# Reading side-chain swaps in a minibinder for Blc

The starting design is a 68-residue minibinder with three helices, modelled against the outer membrane lipoprotein Blc from Alphaproteobacteria.

Target sequence: MCLLFGALGLTACSSGHSKFSKLETVPNVDLQKYIGEWHEVARLDHWFQKGCVDSKATYSLREDGDIEVLNECRMKSENGKIKKATGRAWIVDSDTNAKLKVQFFLKSIKLSFLAGDYWIIALDDNYQYAMIGEESRKYLWILSREKNLPENTLNDLITKAERDGFPTQELLFD

Starting binder: DDDDDLSPDDLDWQLDIFIGFFLNNGTSTLESKLKGLEVIRDFVPPGSPKAKQVNRFIAKVREEIAQQ

Computed backbone of the complex, before any changes:
Amino acid sequence: MCLLFGALGLTACSSGHSKFSKLETVPNVDLQKYIGEWHEVARLDHWFQKGCVDSKATYSLREDGDIEVLNECRMKSENGKIKKATGRAWIVDSDTNAKLKVQFFLKSIKLSFLAGDYWIIALDDNYQYAMIGEESRKYLWILSREKNLPENTLNDLITKAERDGFPTQELLFD
Amino acid sequence: DDDDDLSPDDLDWQLDIFIGFFLNNGTSTLESKLKGLEVIRDFVPPGSPKAKQVNRFIAKVREEIAQQ
Repeated sequence: MCLLFGALGLTACSSGHSKFSKLETVPNVDLQKYIGEWHEVARLDHWFQKGCVDSKATYSLREDGDIEVLNECRMKSENGKIKKATGRAWIVDSDTNAKLKVQFFLKSIKLSFLAGDYWIIALDDNYQYAMIGEESRKYLWILSREKNLPENTLNDLITKAERDGFPTQELLFD
Repeated sequence: DDDDDLSPDDLDWQLDIFIGFFLNNGTSTLESKLKGLEVIRDFVPPGSPKAKQVNRFIAKVREEIAQQ
């Protein structure tokens, strides 16, 4: 918000910065409990996921301690063809285990400039659902162990995402 | 290599995920994004549909850099 106060000429703009404070993650993630299959309940849609339904991510531990990522979706327009992609994720904040980098190209060598941010910003105490975002608020996924999520839980997650500055009106629900 | 079980169509989609995920979050500077796209360009056949797509993203990122 930018305010001009009459003849004083005061500009209350915070230097043009976003209204949103620093994005907070969950305080602690047990990666052993986070591993396994996650169904995508909702996402902020992007061109590389256009047409994907029944999307899911499967995470497993690599021998080097990093995380193997397997993304799958079904392409409705291609007669239900299943597409797969693999990635490599690693922790960048060992205090929480909630901030990771994910790399889908040249994965034999960890290259942070080729990796995107994966921040766990909500997580069920029993690891049944999670919400993933990143600091620019361009990416958001709501994940669940089951293909559906109770409506009250989903609404609470959407409310949190809205509070955190994500454009939740653009969410695509599976 | 984790890609051993992927079809050519799967590898194409994996590259799409990389381009989209890499370019559209706050992970890197515009200059780093351009560098990454140029690396991808060198891996794809010249004149291919993927090469045309990558060149369009390169042009877009260069335009954004010029407007900084």

The binder's first helix lies between the target's Trp47 and Phe48 on one side and its Phe104, Phe105 and Leu114 on the other. The remaining helices touch the edges of this site. All structures and outcomes here come from computation, with no affinity measured.

Swaps always name binder residues. Each mutant is built on and compared with the current lead, initially the starting design.

## 1. Asp2 to Glu

Q: Asp2, in the opening loop, touches target Thr86 and the like-charged Glu68. What does a longer acid do?

A: The swap is predicted to be tolerated, leaving the lead unchanged. Glu keeps both contacts and the same charge mismatch.

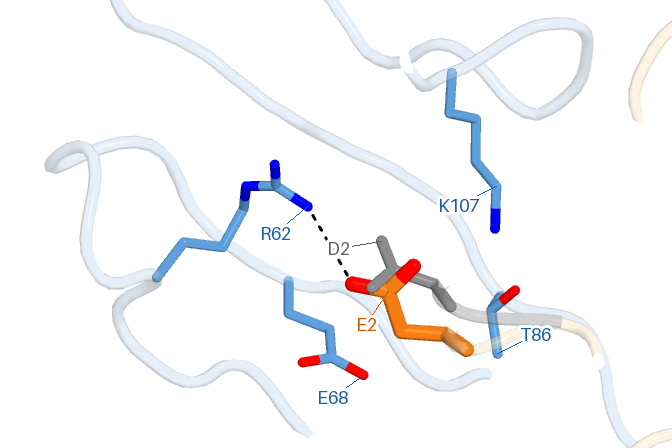
Asp2 to Glu near target Glu68 and Thr86, with the old side chain gray, the new one orange and target residues blue. In every panel, a dashed line is a polar contact in that particular model; the text goes by what most predictions agree on, which may be fewer bonds.

## 2. Phe22 to Met

Q: Phe22, in the first helix, rests against target Phe113 and Leu114. How does Met compare?

A: Met is predicted to be advantageous, and this mutant becomes the current lead. It keeps only Leu114, but binder Gln14, Phe21 and Asn24 gain contacts with target Phe104, Val102 and Glu134, respectively. A flexible side chain may let the helix settle better.

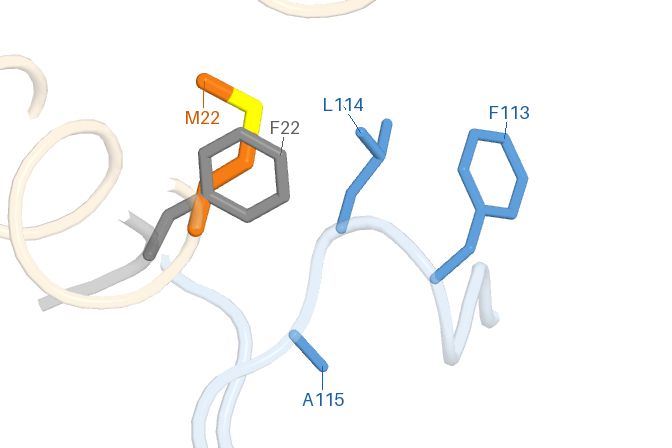
Phe22 to Met beside target Phe113, Leu114 and Ala115.

## 3. Gly20 to Ile, Phe21 to Met, Val39 to Phe

Q: Gly20's backbone hydrogen-bonds to target Tyr139, Phe21 nestles among target Val102, Phe104, Gly116, Tyr139 and Trp141, and Val39 grazes target Phe105. What follows from changing all three?

A: The combination is predicted to be severely damaging. Ile20 meets target Trp47, Phe48 and Tyr139 but loses the hydrogen bond, Met21 keeps only Phe104 and Gly116, and Phe39 reaches target Phe113. Crowding at position 20 is a plausible but unproven cause.

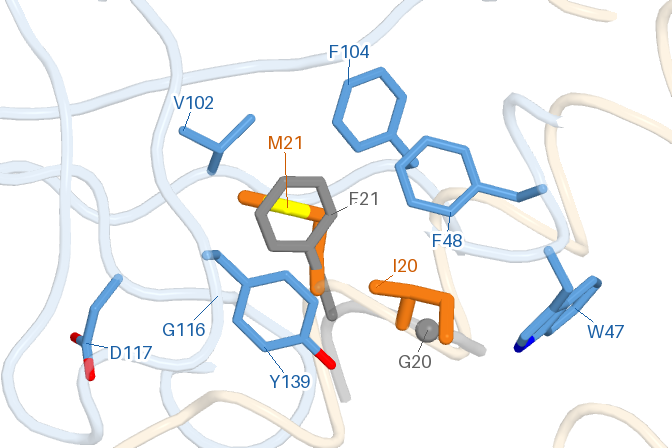
Gly20 to Ile and Phe21 to Met among target Trp47, Phe48, Phe104 and Tyr139.

## 4. Ile19 to Met

Q: Ile19, in the first helix, leans on target Trp47. What happens with an unbranched side chain?

A: Met is predicted to be tolerated, and the lead stays. It still covers Trp47, suggesting that either hydrophobic shape serves.

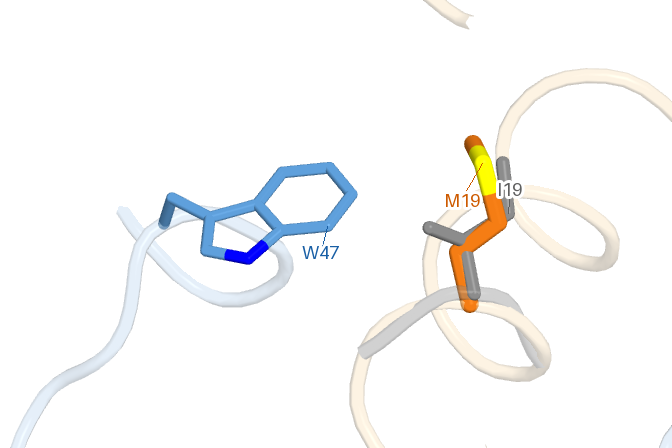
Ile19 to Met beside target Trp47.

## 5. Phe18 to Arg

Q: Phe18, midway along the first helix, contacts target Phe104, Phe105 and Leu114. How does Arg fare?

A: The prediction is strongly damaging. Arg still touches both rings and hydrogen-bonds to Phe104's backbone, but loses Leu114. One bond probably cannot repay placing a charge in so oily a patch.

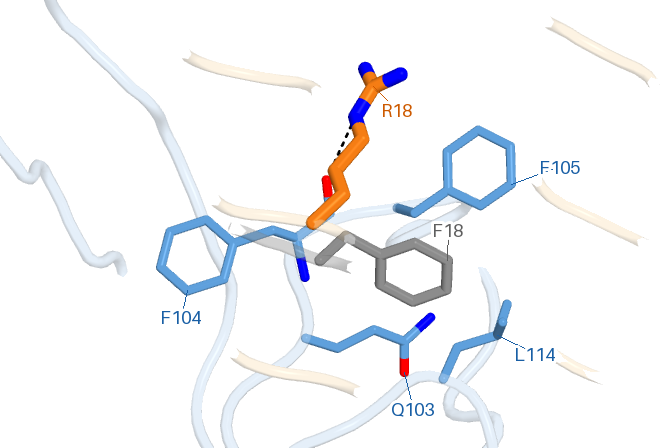
Phe18 to Arg among target Phe104, Phe105 and Leu114.

## 6. Asp2 to Glu, Trp13 to Phe, Gln14 to Arg

Q: Asp2 lies near target Glu68. Trp13 spans target Cys52, Asn71 to Cys73 and Lys83 to Ala85, and hydrogen-bonds to Phe48's backbone. Gln14 hydrogen-bonds to target Thr86 and Phe104. What is the net effect?

A: Together the swaps are predicted to be tolerated, so the lead stands. The hydrogen bonds at 13 and 14 disappear, but Phe13 retains most of the packing. Target Lys107 forms a salt bridge with Glu2 instead of binder Asp3, and has Arg14's like charge nearby. The preserved packing may cushion the losses.

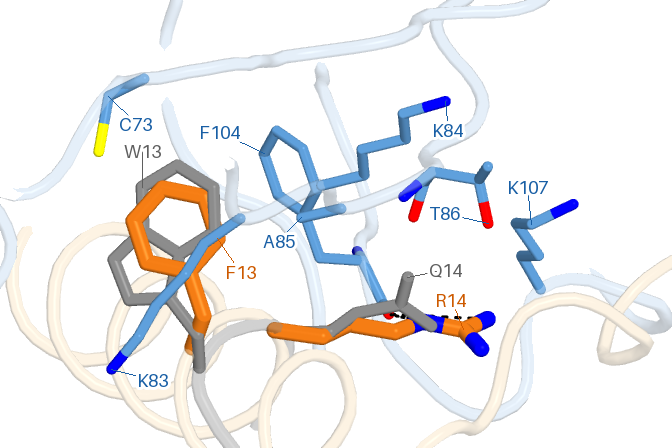
Trp13 to Phe and Gln14 to Arg near target Cys73, Ala85, Phe104 and Lys107.

## 7. Asp3 to Glu, Trp13 to Ile, Gly26 to Lys

Q: Asp3 pairs with target Lys107, Trp13 covers the patch around target Cys73, and Gly26, in a loop, skims target Asp117. How does this trio do?

A: It is predicted to be damaging. Glu3 trades its salt bridge for contacts with target Phe105 and Leu106, while Lys26 reaches target Glu135 and Ser136. Ile13 touches only target Lys83, making the missing ring the likeliest suspect.

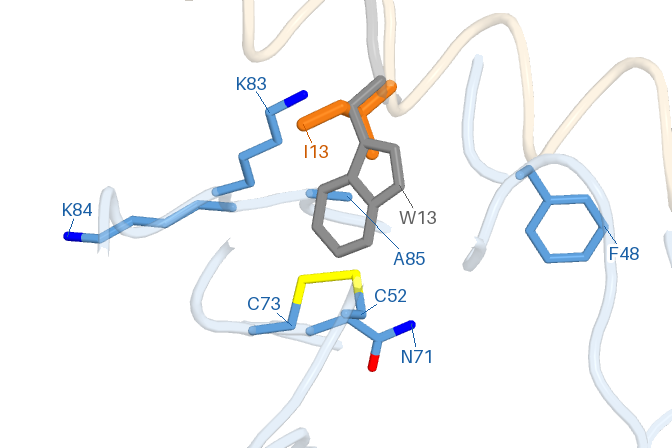
Trp13 to Ile near target Cys52, Cys73 and Lys83.

## 8. Ile19 to Gly

Q: Ile19 sits against target Trp47. What if its side chain is removed?

A: Removal is predicted to be highly damaging. Gly hardly reaches Trp47, which both Ile and Met cover, and it may also loosen the helix.

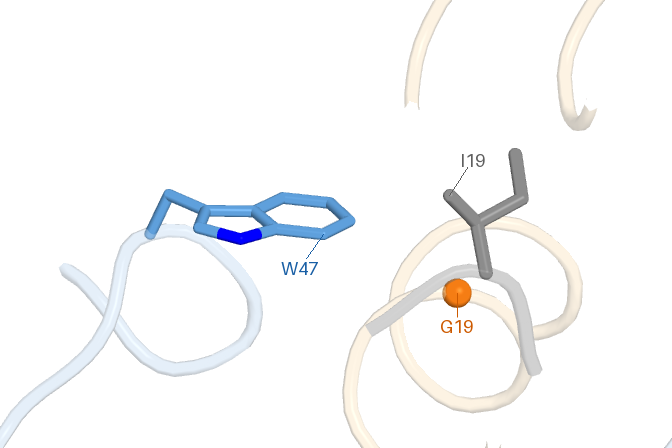
Ile19 to Gly beside target Trp47.

## 9. Asp3 to Ser

Q: Asp3, in the opening loop, forms a salt bridge with target Lys107. What does a neutral residue change?

A: Little changes: Ser is predicted to be tolerated, and the lead is retained. It makes no lasting target contact, so this peripheral salt bridge seems to contribute little.

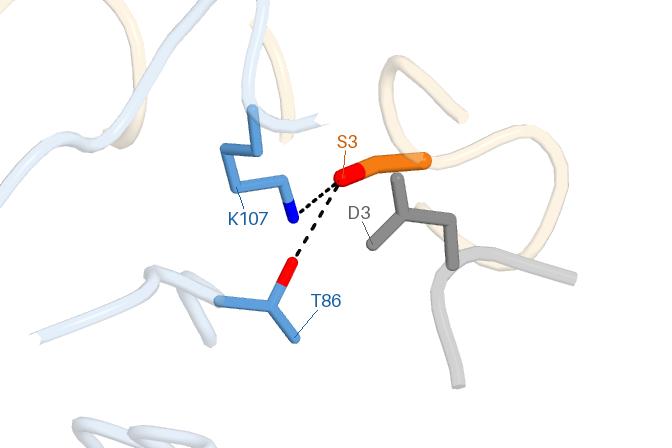
Asp3 to Ser near target Thr86 and Lys107.

## 10. Ser28 to Met

Q: Ser28, in the loop after the first helix, touches target Phe113. How does a larger, oilier residue do?

A: This mutant is predicted to be damaging. Met adds target Leu114, but binder Asn24 loses hydrogen bonds to target Glu134 and Ser136, and binder Asn25 loses one to target Ser112. The bulk may displace the loop.

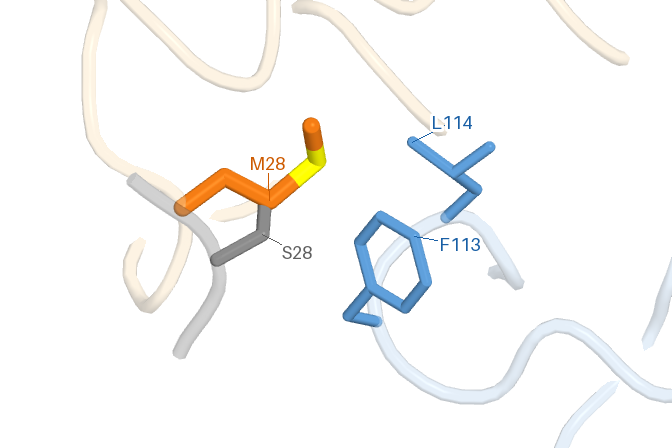
Ser28 to Met beside target Phe113 and Leu114.

## 11. Asp16 to Val, Asn24 to Asp, Phe43 to Ile

Q: Asp16 touches target Trp47, Asn24 hydrogen-bonds to target Glu134 and Ser136, and Phe43 meets target Phe105. What comes of replacing them?

A: The set is predicted to be severely damaging, and no reliable binding arrangement emerges. Asp24 might repel Glu134, but there are no dependable contacts to confirm this.

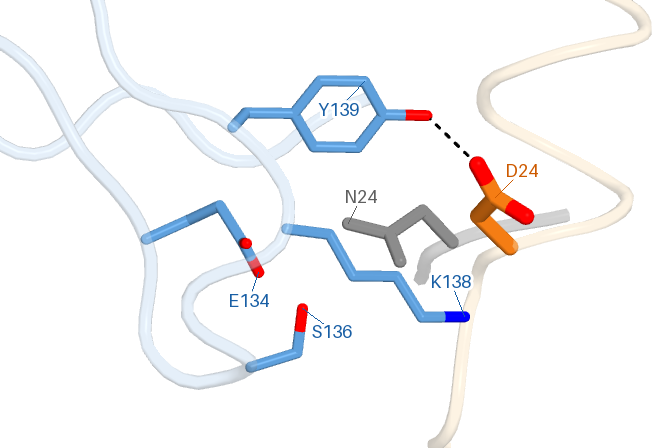
Asn24 to Asp with target Glu134, Ser136, Lys138 and Tyr139.

## 12. Ser32 to Arg

Q: Ser32, in the second helix, contacts target Phe113. What does a long, charged side chain do?

A: Arg is predicted to be tolerated, without replacing the lead. It keeps the contact, perhaps leaving its charge in solvent.

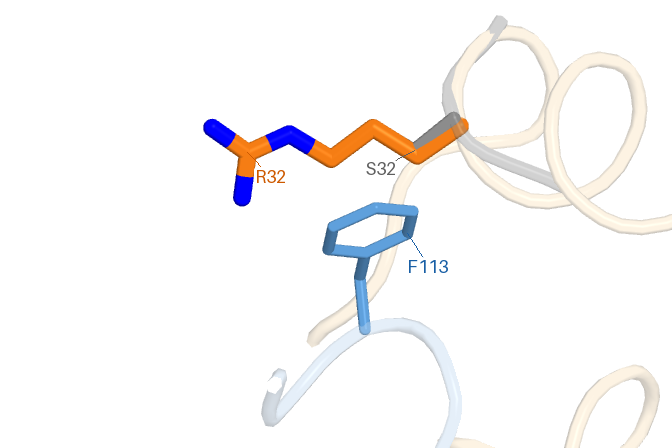
Ser32 to Arg beside target Phe113.

## 13. Phe21 to Leu, Gly36 to Ala, Glu64 to Lys

Q: Phe21 occupies the pocket by target Phe104 and Tyr139, Gly36 in the second helix brushes target Leu114, and Glu64 has no steady target contact. How does this mutant compare?

A: It is predicted to be advantageous, and all three swaps enter the current lead. Leu21 gives up target Val102 and Trp141 but keeps Phe104, Gly116 and Tyr139. Ala36 now rests on Leu114, while Lys64 stays clear. Ala may fill a gap and steady its helix, though no swap can be credited alone.

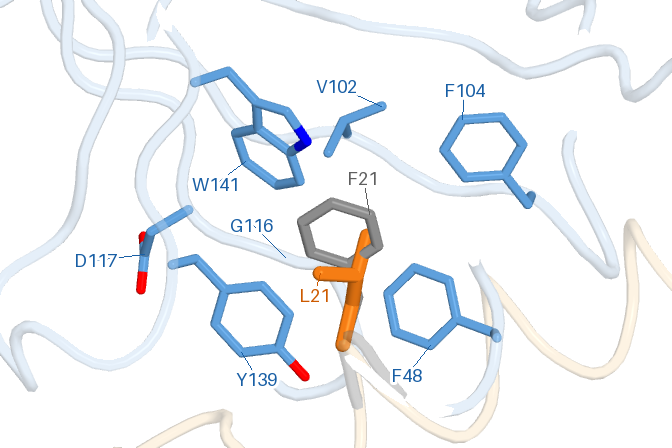
Phe21 to Leu among target Phe104, Gly116, Tyr139 and Trp141.

## 14. Ile17 to Gln, Asn24 to Ala, Gln68 to Arg

Q: Ile17 lies against target Phe48 and Phe104, Asn24 bonds to target Glu134 and Ser136, and the binder's terminal Gln68 is free. What results?

A: The predicted effect is damaging. Gln17 keeps both rings and hydrogen-bonds to target Asn71, Ala24 loses both bonds, and Arg68 remains free. Either a polar group between the rings or the lost bonds could be responsible.

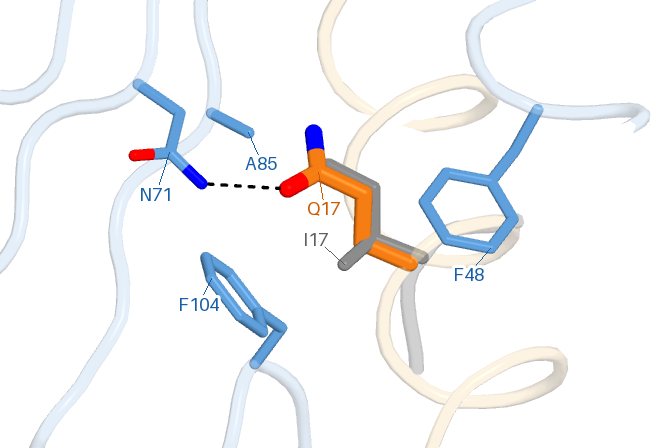
Ile17 to Gln among target Phe48, Asn71 and Phe104.

## 15. Leu6 to Thr, Ile40 to Gln, Phe57 to Tyr

Q: Leu6 grazes target Lys84, Ile40 meets target Phe105, and Phe57, in the third helix, meets target Trp47. What do more polar residues do?

A: They are predicted to be very damaging as a group. None holds a steady target contact. Hydrophobic support for the first helix is probably weakened, possibly along with the binder's core.

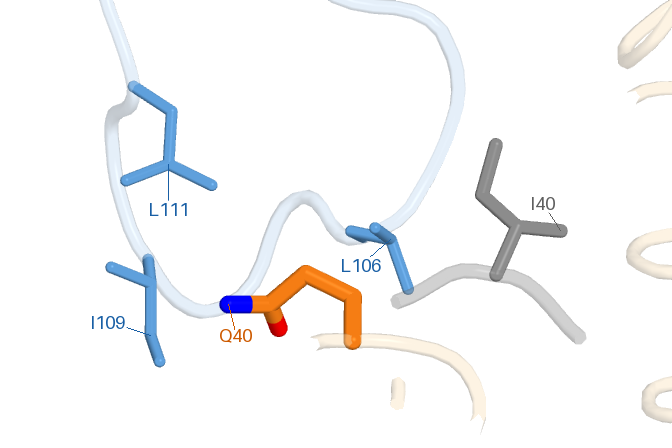
Ile40 to Gln near target Leu106, Ile109 and Leu111, with the old binder overlaid on the new pose.

## 16. Gln14 to Tyr, Lys33 to Glu, Ala36 to Leu

Q: Gln14 hydrogen-bonds to target Thr86 and Phe104, Lys33 skims target Leu114, and Ala36 rests on it. How do these swaps fare?

A: This mutant is predicted to be severely damaging, and the model cannot place it with confidence. Leu36 or Tyr14 might be too bulky, but the cause remains unresolved.

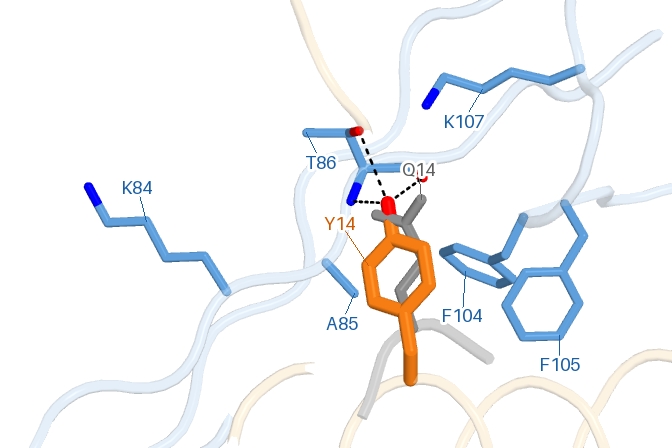
Gln14 to Tyr with target Ala85, Thr86, Phe104 and Phe105.

## What the target wants

The best design is mutant 13, carrying Leu21, Met22, Ala36 and Lys64. It is predicted to be far better than the start, with a confidently modelled interface.

Final binder: DDDDDLSPDDLDWQLDIFIGLMLNNGTSTLESKLKALEVIRDFVPPGSPKAKQVNRFIAKVREKIAQQ

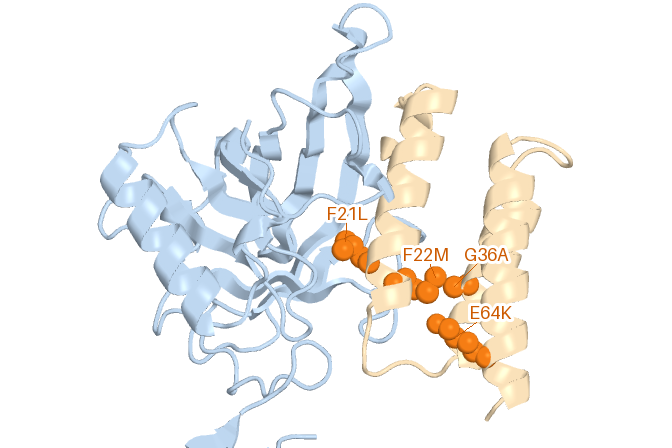
The final complex, target pale blue and binder pale orange, with side chains that differ from the start as orange spheres.

The predictions favor a hydrophobic first helix: Phe18 against target Phe104 and Phe105, Ile or Met at 19 against target Trp47, and Met22 against target Leu114. Evidence from combined swaps also points to a ring at binder position 13, Gly20, Leu21, Ala36, and hydrophobic residues at 17, 40 and 57.

Around the edges, they favor keeping Ser28 small and preserving Asn24's hydrogen bonds to target Glu134 and Ser136, while binder positions 2, 3 and 32 accept the substitutions tried. They argue against a charge at 18, Gly at 19, and extra contacts that come at the expense of neighboring hydrogen bonds.